# Nanobody swaps against a DUF4843 domain-containing protein

The target, a DUF4843 domain-containing protein from Cytophagales: MVEFQDAVVTSPATSLGKTYPIISVANGAGLQTRRINLVGRQRPNQESIKFSVDAKESTAVEGVHYTLEGGMVTLPANSSFGDCKFNILRAPSAAGTSVVLVLVLEGNGSDIKPNENYKRLGFRITL

The starting nanobody, numbered sequentially rather than by an antibody scheme: DVQLQASGGGSVQAGGSLRLSCVASQNLPDDMYWGWYRQVPGSQRERVALIGRDETWLAGSVEGRFTISRDNAKNSIYLQMNNLKPEDSAVYYCRAVKKRSYWGQGTQVTVSS

A model of the two together, with the target as the first chain:
């Protein structure tokens, strides 16, 4: 199973009815790197883990507030860790407002599945 | 069903000017983001100019040369492109977005030296 490290160690945003944490970031924060964990036996070959945006939970707009850097995480052979990379773009600012980006791990499309409890990670982008 | 119509592209010598227009077929909410993106064959689309309710953003490569504006009464945005350079040559696309994204058809801009 794959999971966001931040989702494991950070309290969920339960005051907002969420089961995943929401991390504050600045408008235009640039390249973000978030660790994912492989829980279970390490793989003898490199694996590719897909991640996507939860459209129902997100108000951030692709190409305005963020871009995914291919939407894939590389898990090296014989490793329990990968780096989820994406970019927070400088967008038109509006004082007192924010948008939310929620990332979702999808797994490798076969036998590596997301951990349902820790597959989501939110970002509040202050504009 | 919303349609965006982009126009104003063409050929111009370096140092010249063009004005792109993008018109929506119906009124759109005032809080939508509008913008211009451009694409050279073999590359991904890049952000050129964005406009929100009261705020704008311009790519560093066009800052000081391009201006984005919005006319809500005409359901339109404009891109004024001054001091054009060969590297500005691309297909330009307009976009309007909040939750749903609407794209115009591209308009070709060609800048010769």
């Amino acid at each position: 199973m794959v999971e966001f490290q931040d989702a494991v160690v950070t309290s969920p945003a339960t005051s907002l009815g969420k089961t995943y944490p929401i991390i504050s970031v600045a408008n235009g924060a640039g390249l973000q790197t978030r660790r994912i964990n492989l829980v279970g036996r390490q793989r003898p070959n490199q694996e590719s883990i897909k991640f996507s945006v939860d459209a129902k939970e997100s108000t951030a707009v692709e190409g305005v507030h963020y871009t995914l850097e291919g939407g894939m995480v590389t898990l090296p052979a014989n490793s329990s860790f990968g780096d989820c990379k994406f970019n927070i773009l400088r967008a038109p600012s509006a004082a007192g407002t924010s948008v939310v980006l929620v990332l979702v791990l999808e797994g490798n499309g076969s036998d590596i599945k997301p951990n349902e409890n820790y597959k989501r990670l939110g970002f509040r982008i202050t504009l | 069903d919303v349609q965006l119509q982009a126009s104003g592209g063409g050929s111009v010598q370096a140092g010249g000017s063009l004005r792109l227009s993008c018109v929506a077929s119906q009124n759109l909410p005032d809080d939508m983001y509008w913008g211009w993106y451009r694409q050279v064959p073999g590359s991904q689309r890049e952000r050129v100019a964005l406009i929100g309710r009261d705020e704008t953003w311009l790519a560093g490569s066009v800052e000081g040369r391009f201006t984005i504006s919005r006319d809500n009464a005409k359901n339109s945005i404009y891109l004024q492109m001054n001091n054009l350079k060969p590297e500005d040559s691309a297909v330009y696309y307009c976009r309007a977005v909040k939750k749903r994204s609407y794209w115009g058809q591209g308009t070709q801009v060609t800048v010769s030296s």

All structures and outcomes below were predicted by computation, and none was measured in the laboratory.

1. The first mutant carried K98L in the binder's CDR3, where the lysine only grazed target V61. It underperformed the starting design in silico and was dropped. No reliable binding pose emerged. So faint a contact explains little, but this position may prefer a charged side chain to a greasy one.

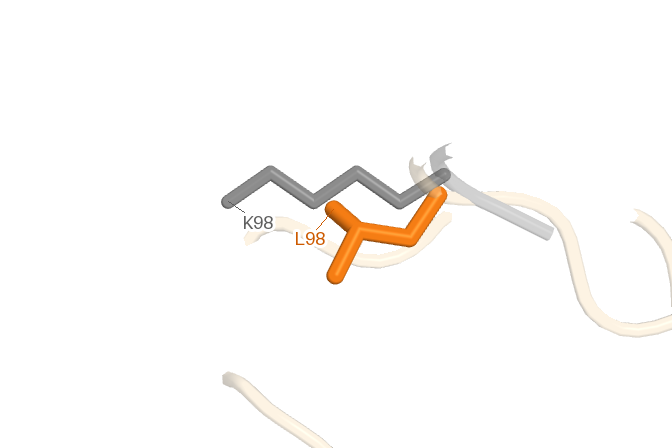
K98L overlaid on the earlier pose, with no target residue near enough to draw; close-ups show the old side chain in gray, the new in orange and the target in blue. Throughout, dashed lines are the polar contacts of just the one model drawn; the text goes by what most predictions agree on, which may be fewer bonds.

2. L50I changed a CDR2 leucine that rested against target V64 and P92. The modelled interface improved, making this the best design so far. Isoleucine kept the same partners, so its branch nearer the backbone may simply have fitted that hydrophobic patch more snugly.

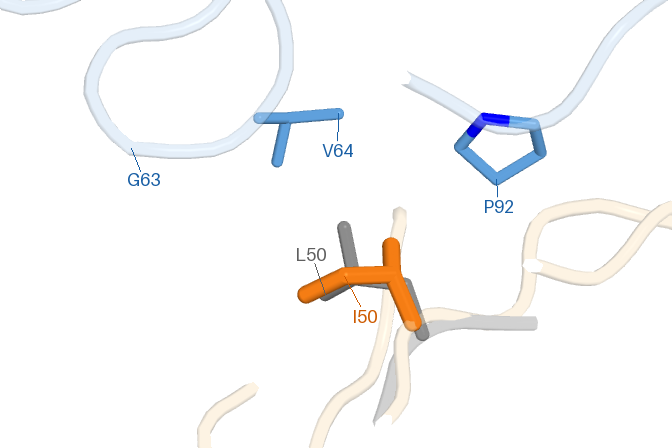
L50I with target G63, V64 and P92.

3. This mutant combined E55I in CDR2 with K99L in CDR3. The glutamate had lain along target P92, S93 and A94, while the lysine hydrogen-bonded to the backbone of target A55 and S58. The pair underperformed badly in silico and was discarded. Its pose was uncertain. Neither new side chain can form hydrogen bonds, but the blame could not be divided between them.

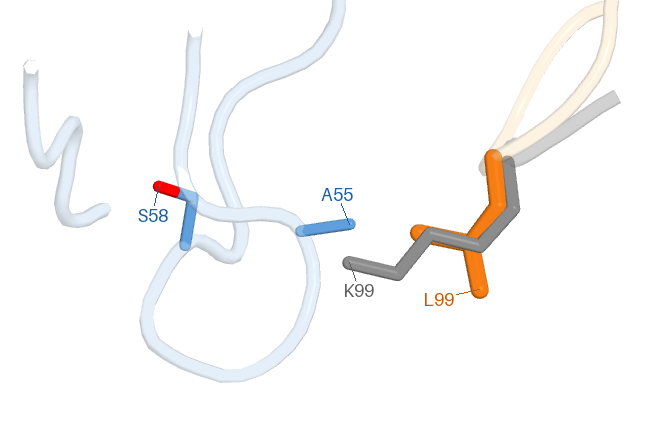
K99L overlaid on the earlier pose, with target A55 and S58.

4. T56L replaced a CDR2 threonine that just brushed target P92. The modelled interface deteriorated, so threonine stayed. The mutant could not be placed with confidence, and the marginal contact offered no clear explanation.

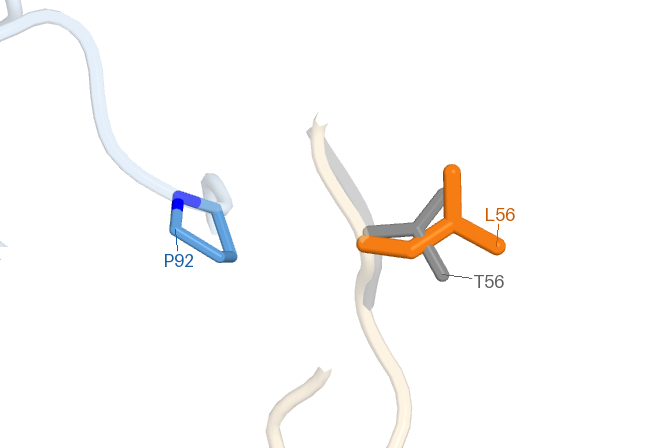
T56L with target P92.

5. E55L, on its own, replaced the binder glutamate beside target P92, S93 and A94. It fell far short of the best design so far in silico and was rejected. No dependable pose remained. A purely hydrophobic side chain probably suited this loop poorly, since its serine and backbone offer polar groups.

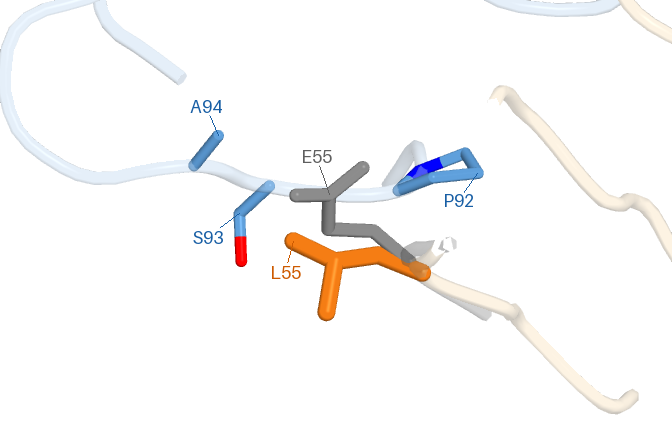
E55L with target P92, S93 and A94.

6. E55H put a histidine in place of the same glutamate, along target P92 to A94. This mutant underperformed in silico and was not kept. Histidine lay against P92 and S93 and hydrogen-bonded to the S93 backbone, but lost A94. The new bond was evidently not enough, perhaps because the rigid ring fitted awkwardly.

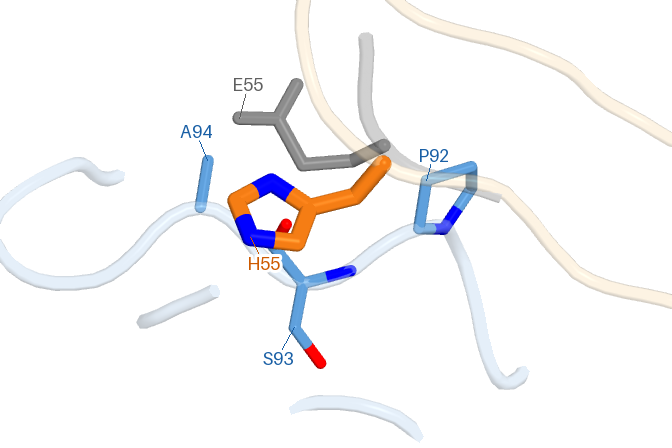
E55H with target P92, S93 and A94.

7. Y33Q swapped a CDR1 tyrosine that contacted target V64, H65 and P92 and hydrogen-bonded to H65. The modelled interface deteriorated sharply, and tyrosine was retained. There was no trustworthy pose. Glutamine can hydrogen-bond, but presumably could not replace the broad face of the aromatic ring.

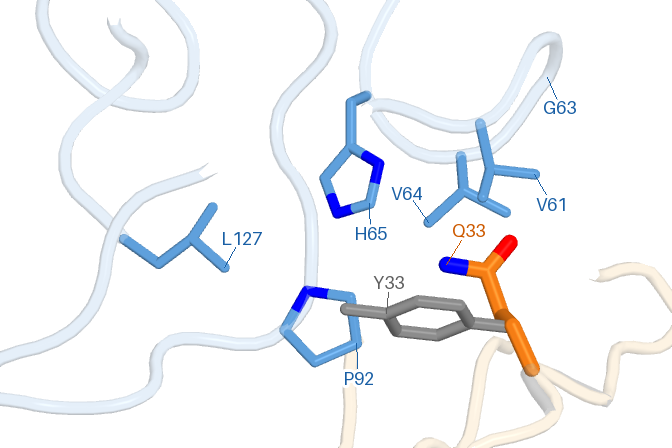
Y33Q overlaid on the earlier pose, with target residues including V64, H65 and P92.

8. R95G removed the CDR3 side chain that hydrogen-bonded to the backbone of target E62. In silico the mutant underperformed by a wide margin, and it was set aside. Its placement became unreliable. Glycine may have left a gap or loosened the base of CDR3, so the lost bond was not necessarily the cause.

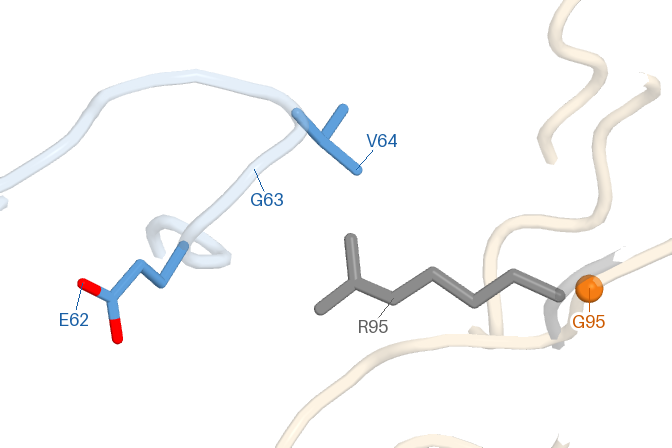
R95G with target E62, G63 and V64.

9. E55N shortened and neutralized the binder side chain running along target P92, S93 and A94. It outperformed the best design so far in silico and took its place. Asparagine touched P92 and hydrogen-bonded to the S93 backbone. Histidine had bonded there too, so the advantage probably lay in doing so with a more compact polar group.

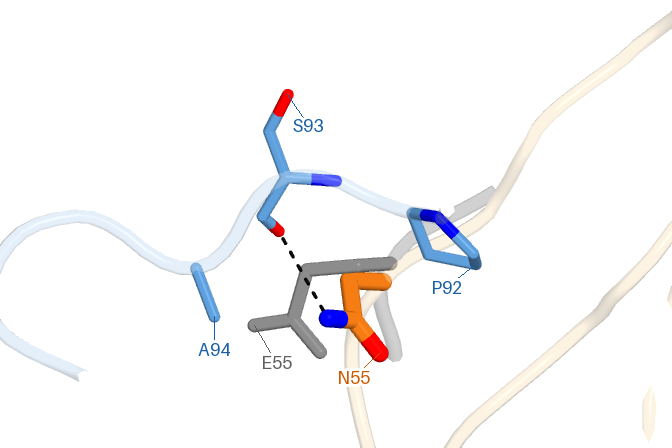
E55N with target P92, S93 and A94.

10. G52H and L58H were made together in CDR2, at positions with no consistent target contact. The modelled interface improved, and both were carried forward. Neither histidine engaged the target steadily. Binder N55 shifted its packing from target P92 to S93, binder Y33 also left P92, and binder R95 lost a salt bridge to target E62. These changes did not explain the gain, which may have come from altered loop shape and could not be credited to either swap alone.

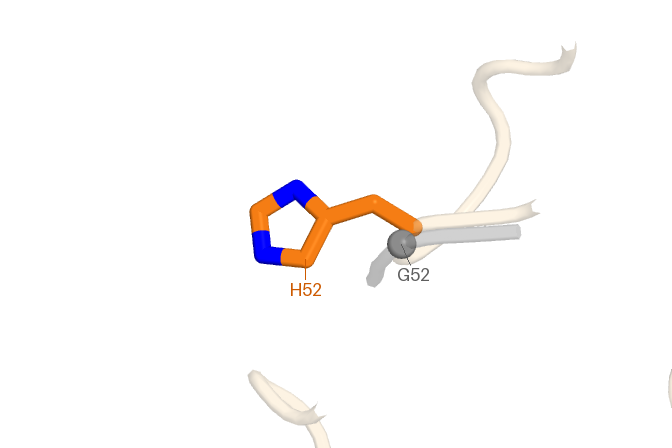
G52H, with no target residue near enough to draw.

11. K98R exchanged the CDR3 lysine skimming target V61 for another basic residue. The modelled interface was essentially unchanged, and lysine stayed. Arginine made the same glancing contact. Given the result with leucine, charge or polarity seemed to matter more here than exact shape.

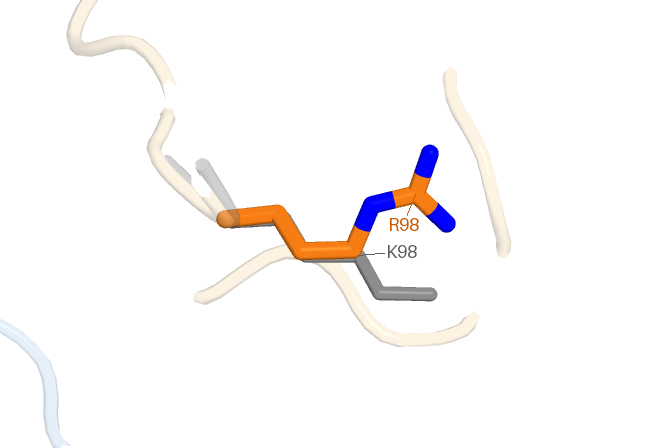
K98R, with no target residue near enough to draw.

12. R95F put an aromatic ring where the binder arginine bonded to the target E62 backbone. The mutant held level in silico and was not adopted. Phenylalanine found no steady partner. Binder W57 gained contact with target A91, while binder Y37 lost its backbone bond to target G63, and binder R47 and I50 lost, respectively, a backbone bond and packing with target V64. Since phenylalanine was tolerated and glycine was not, bulk may have counted for more than the arginine's hydrogen bond.

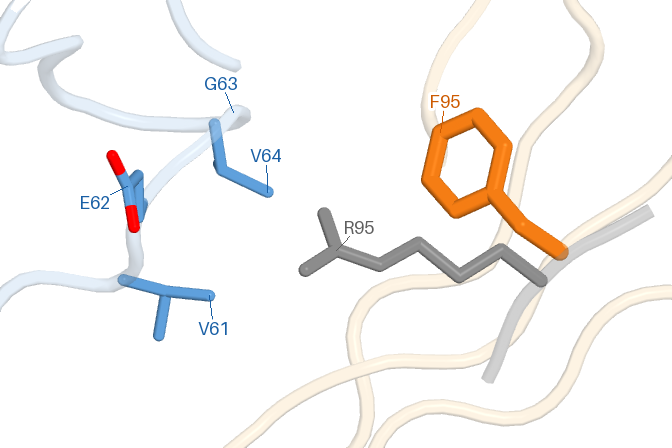
R95F with target V61, E62, G63 and V64.

13. K99Y replaced the CDR3 lysine that hydrogen-bonded to the backbone of target A55 and S58. The modelled interface deteriorated, so the swap was abandoned. Tyrosine made no lasting contact. A flexible chain ending in an amino group was probably better able to reach those backbone carbonyls.

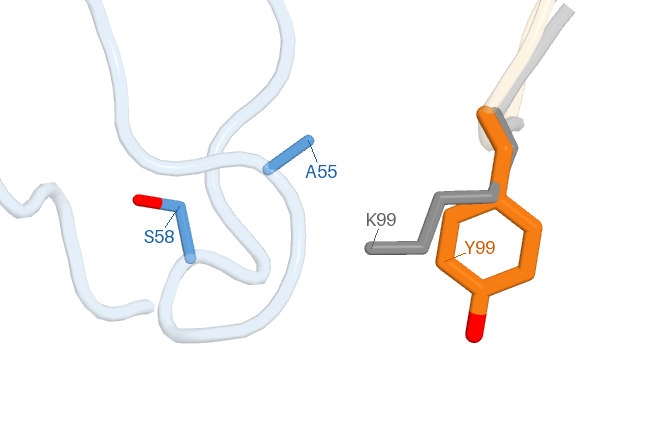
K99Y with target A55 and S58.

14. R100T changed a CDR3 arginine that had no regular contact with the target. In silico it made no real difference, and arginine remained. Threonine was equally unengaged, consistent with a position outside the interface.

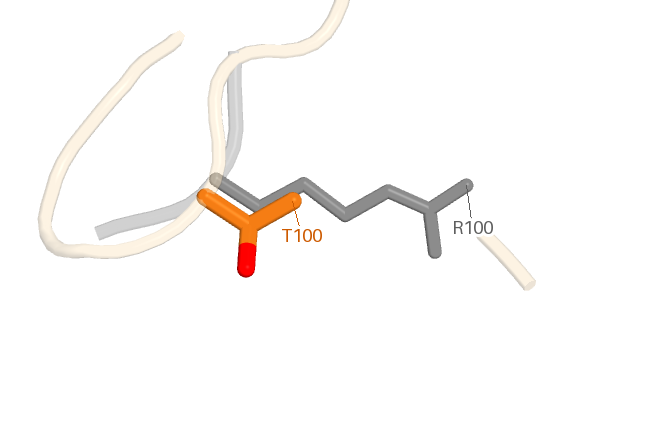
R100T, with no target residue near enough to draw.

15. N55W enlarged the CDR2 residue that sat against target S93 and bonded to its backbone. This mutant heavily underperformed in silico and went no further. Tryptophan spread across target P92, S93 and A94, but the hydrogen bond vanished and binder I50 lost touch with target V64. The large ring may have displaced the binder, so wider coverage of the loop did not help.

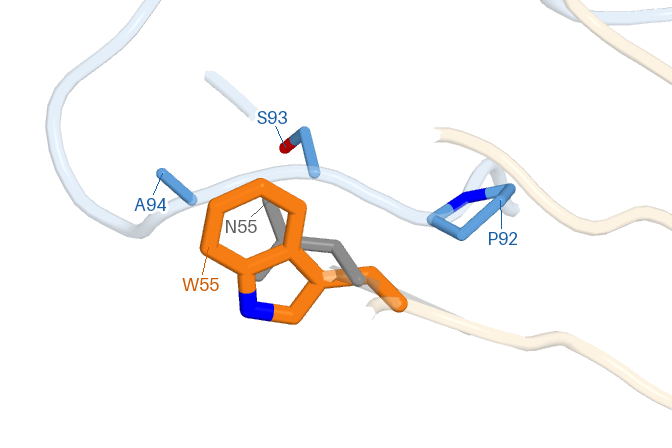
N55W with target P92, S93 and A94.

16. V97I added a carbon to the CDR3 valine that leaned on target V61. The modelled interface deteriorated severely, and the swap was rejected. Isoleucine still met V61, but binder K99 lost its backbone bonds to target A55 and S58. The extra bulk likely nudged CDR3 out of position.

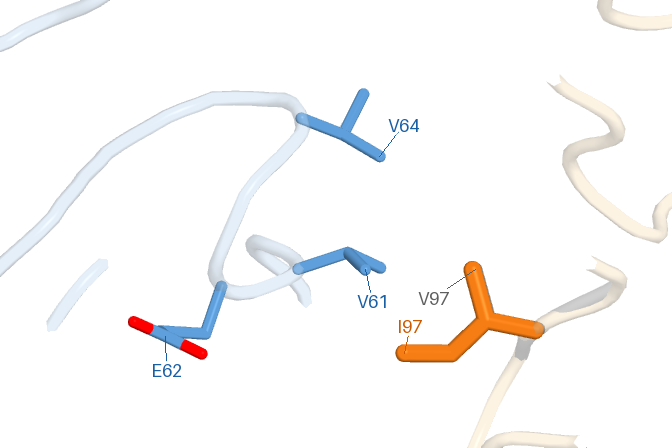
V97I with target V61, E62 and V64.

17. Y33D replaced the CDR1 tyrosine, which by then lay against target V61, V64 and H65 and still hydrogen-bonded to H65. The mutant greatly underperformed in silico and was dropped. No convincing pose was found. As with glutamine, losing the ring was the likely problem, perhaps compounded by placing a charge near the valines.

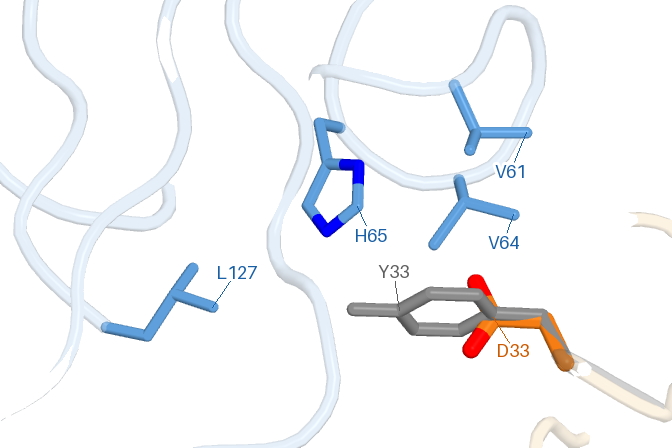
Y33D overlaid on the earlier pose, with target V61, V64, H65 and L127.

18. Y33S in CDR1 was paired with T56N in CDR2. The tyrosine had covered target V61, V64 and H65 and bonded to H65, whereas the threonine scarcely reached target P92. A steep deterioration of the modelled interface followed, and neither swap was kept. The pose was again uncertain. Earlier results made the missing tyrosine the main suspect, though T56N may have contributed.

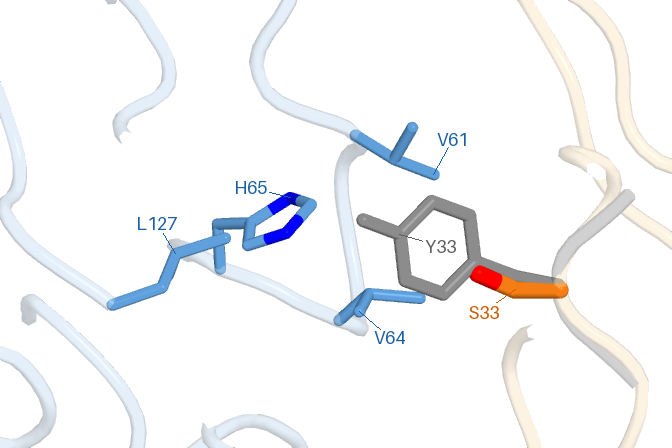
Y33S overlaid on the earlier pose, with target V61, V64, H65 and L127.

19. V97A trimmed the CDR3 valine resting on target V61. It outperformed the best design so far in silico and was kept. Alanine only grazed V61, and binder K99 retained its backbone bonds. Together with the isoleucine result, this suggested a cramped spot where a smaller residue let CDR3 settle better.

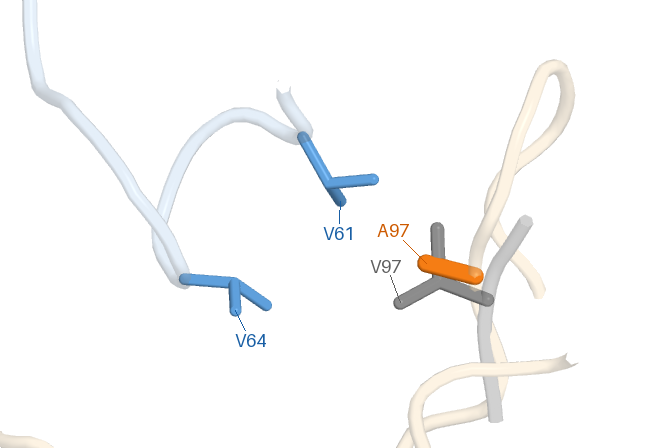
V97A with target V61 and V64.

That mutant was the best overall. Carrying L50I, G52H, E55N, L58H and V97A, it far outperformed the starting nanobody in silico, and its interface was predicted with confidence.

The final sequence: DVQLQASGGGSVQAGGSLRLSCVASQNLPDDMYWGWYRQVPGSQRERVAIIHRDNTWHAGSVEGRFTISRDNAKNSIYLQMNNLKPEDSAVYYCRAAKKRSYWGQGTQVTVSS

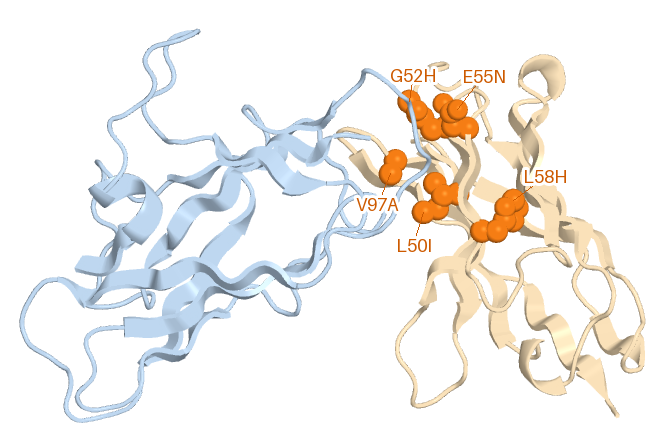
The final complex, with the target in pale blue, the binder in pale orange and the side chains that differ from the start as orange spheres.

The predictions favored a binder that covered the target's loops around V61 to H65 and L89 to S93 while hydrogen-bonding to their backbone. Binder position 33 needed tyrosine, lying against target V61, V64 and H65 and bonding to H65. Position 50 did better with isoleucine than leucine against target V64 and P92, and position 55 preferred a compact, neutral, polar asparagine beside target S93. Binder Y37 bonded to the backbone of target G63, binder R47 to that of target V64 and R90, and binder W57 lay on target R90 and P92. None of these was varied, so their importance was inferred from contacts alone.

In the binder's CDR3, the models favored a large residue at 95, a small one at 97, a basic one at 98 and lysine at 99, reaching the backbone of target A55 and S58. Histidines at binder 52 and 58 helped as a pair without steady target contact. The predictions argued against smaller polar residues at binder 33, hydrophobic or bulky ones at 55, leucine at 56 or 98, glycine at 95, extra bulk at 97 and tyrosine at 99.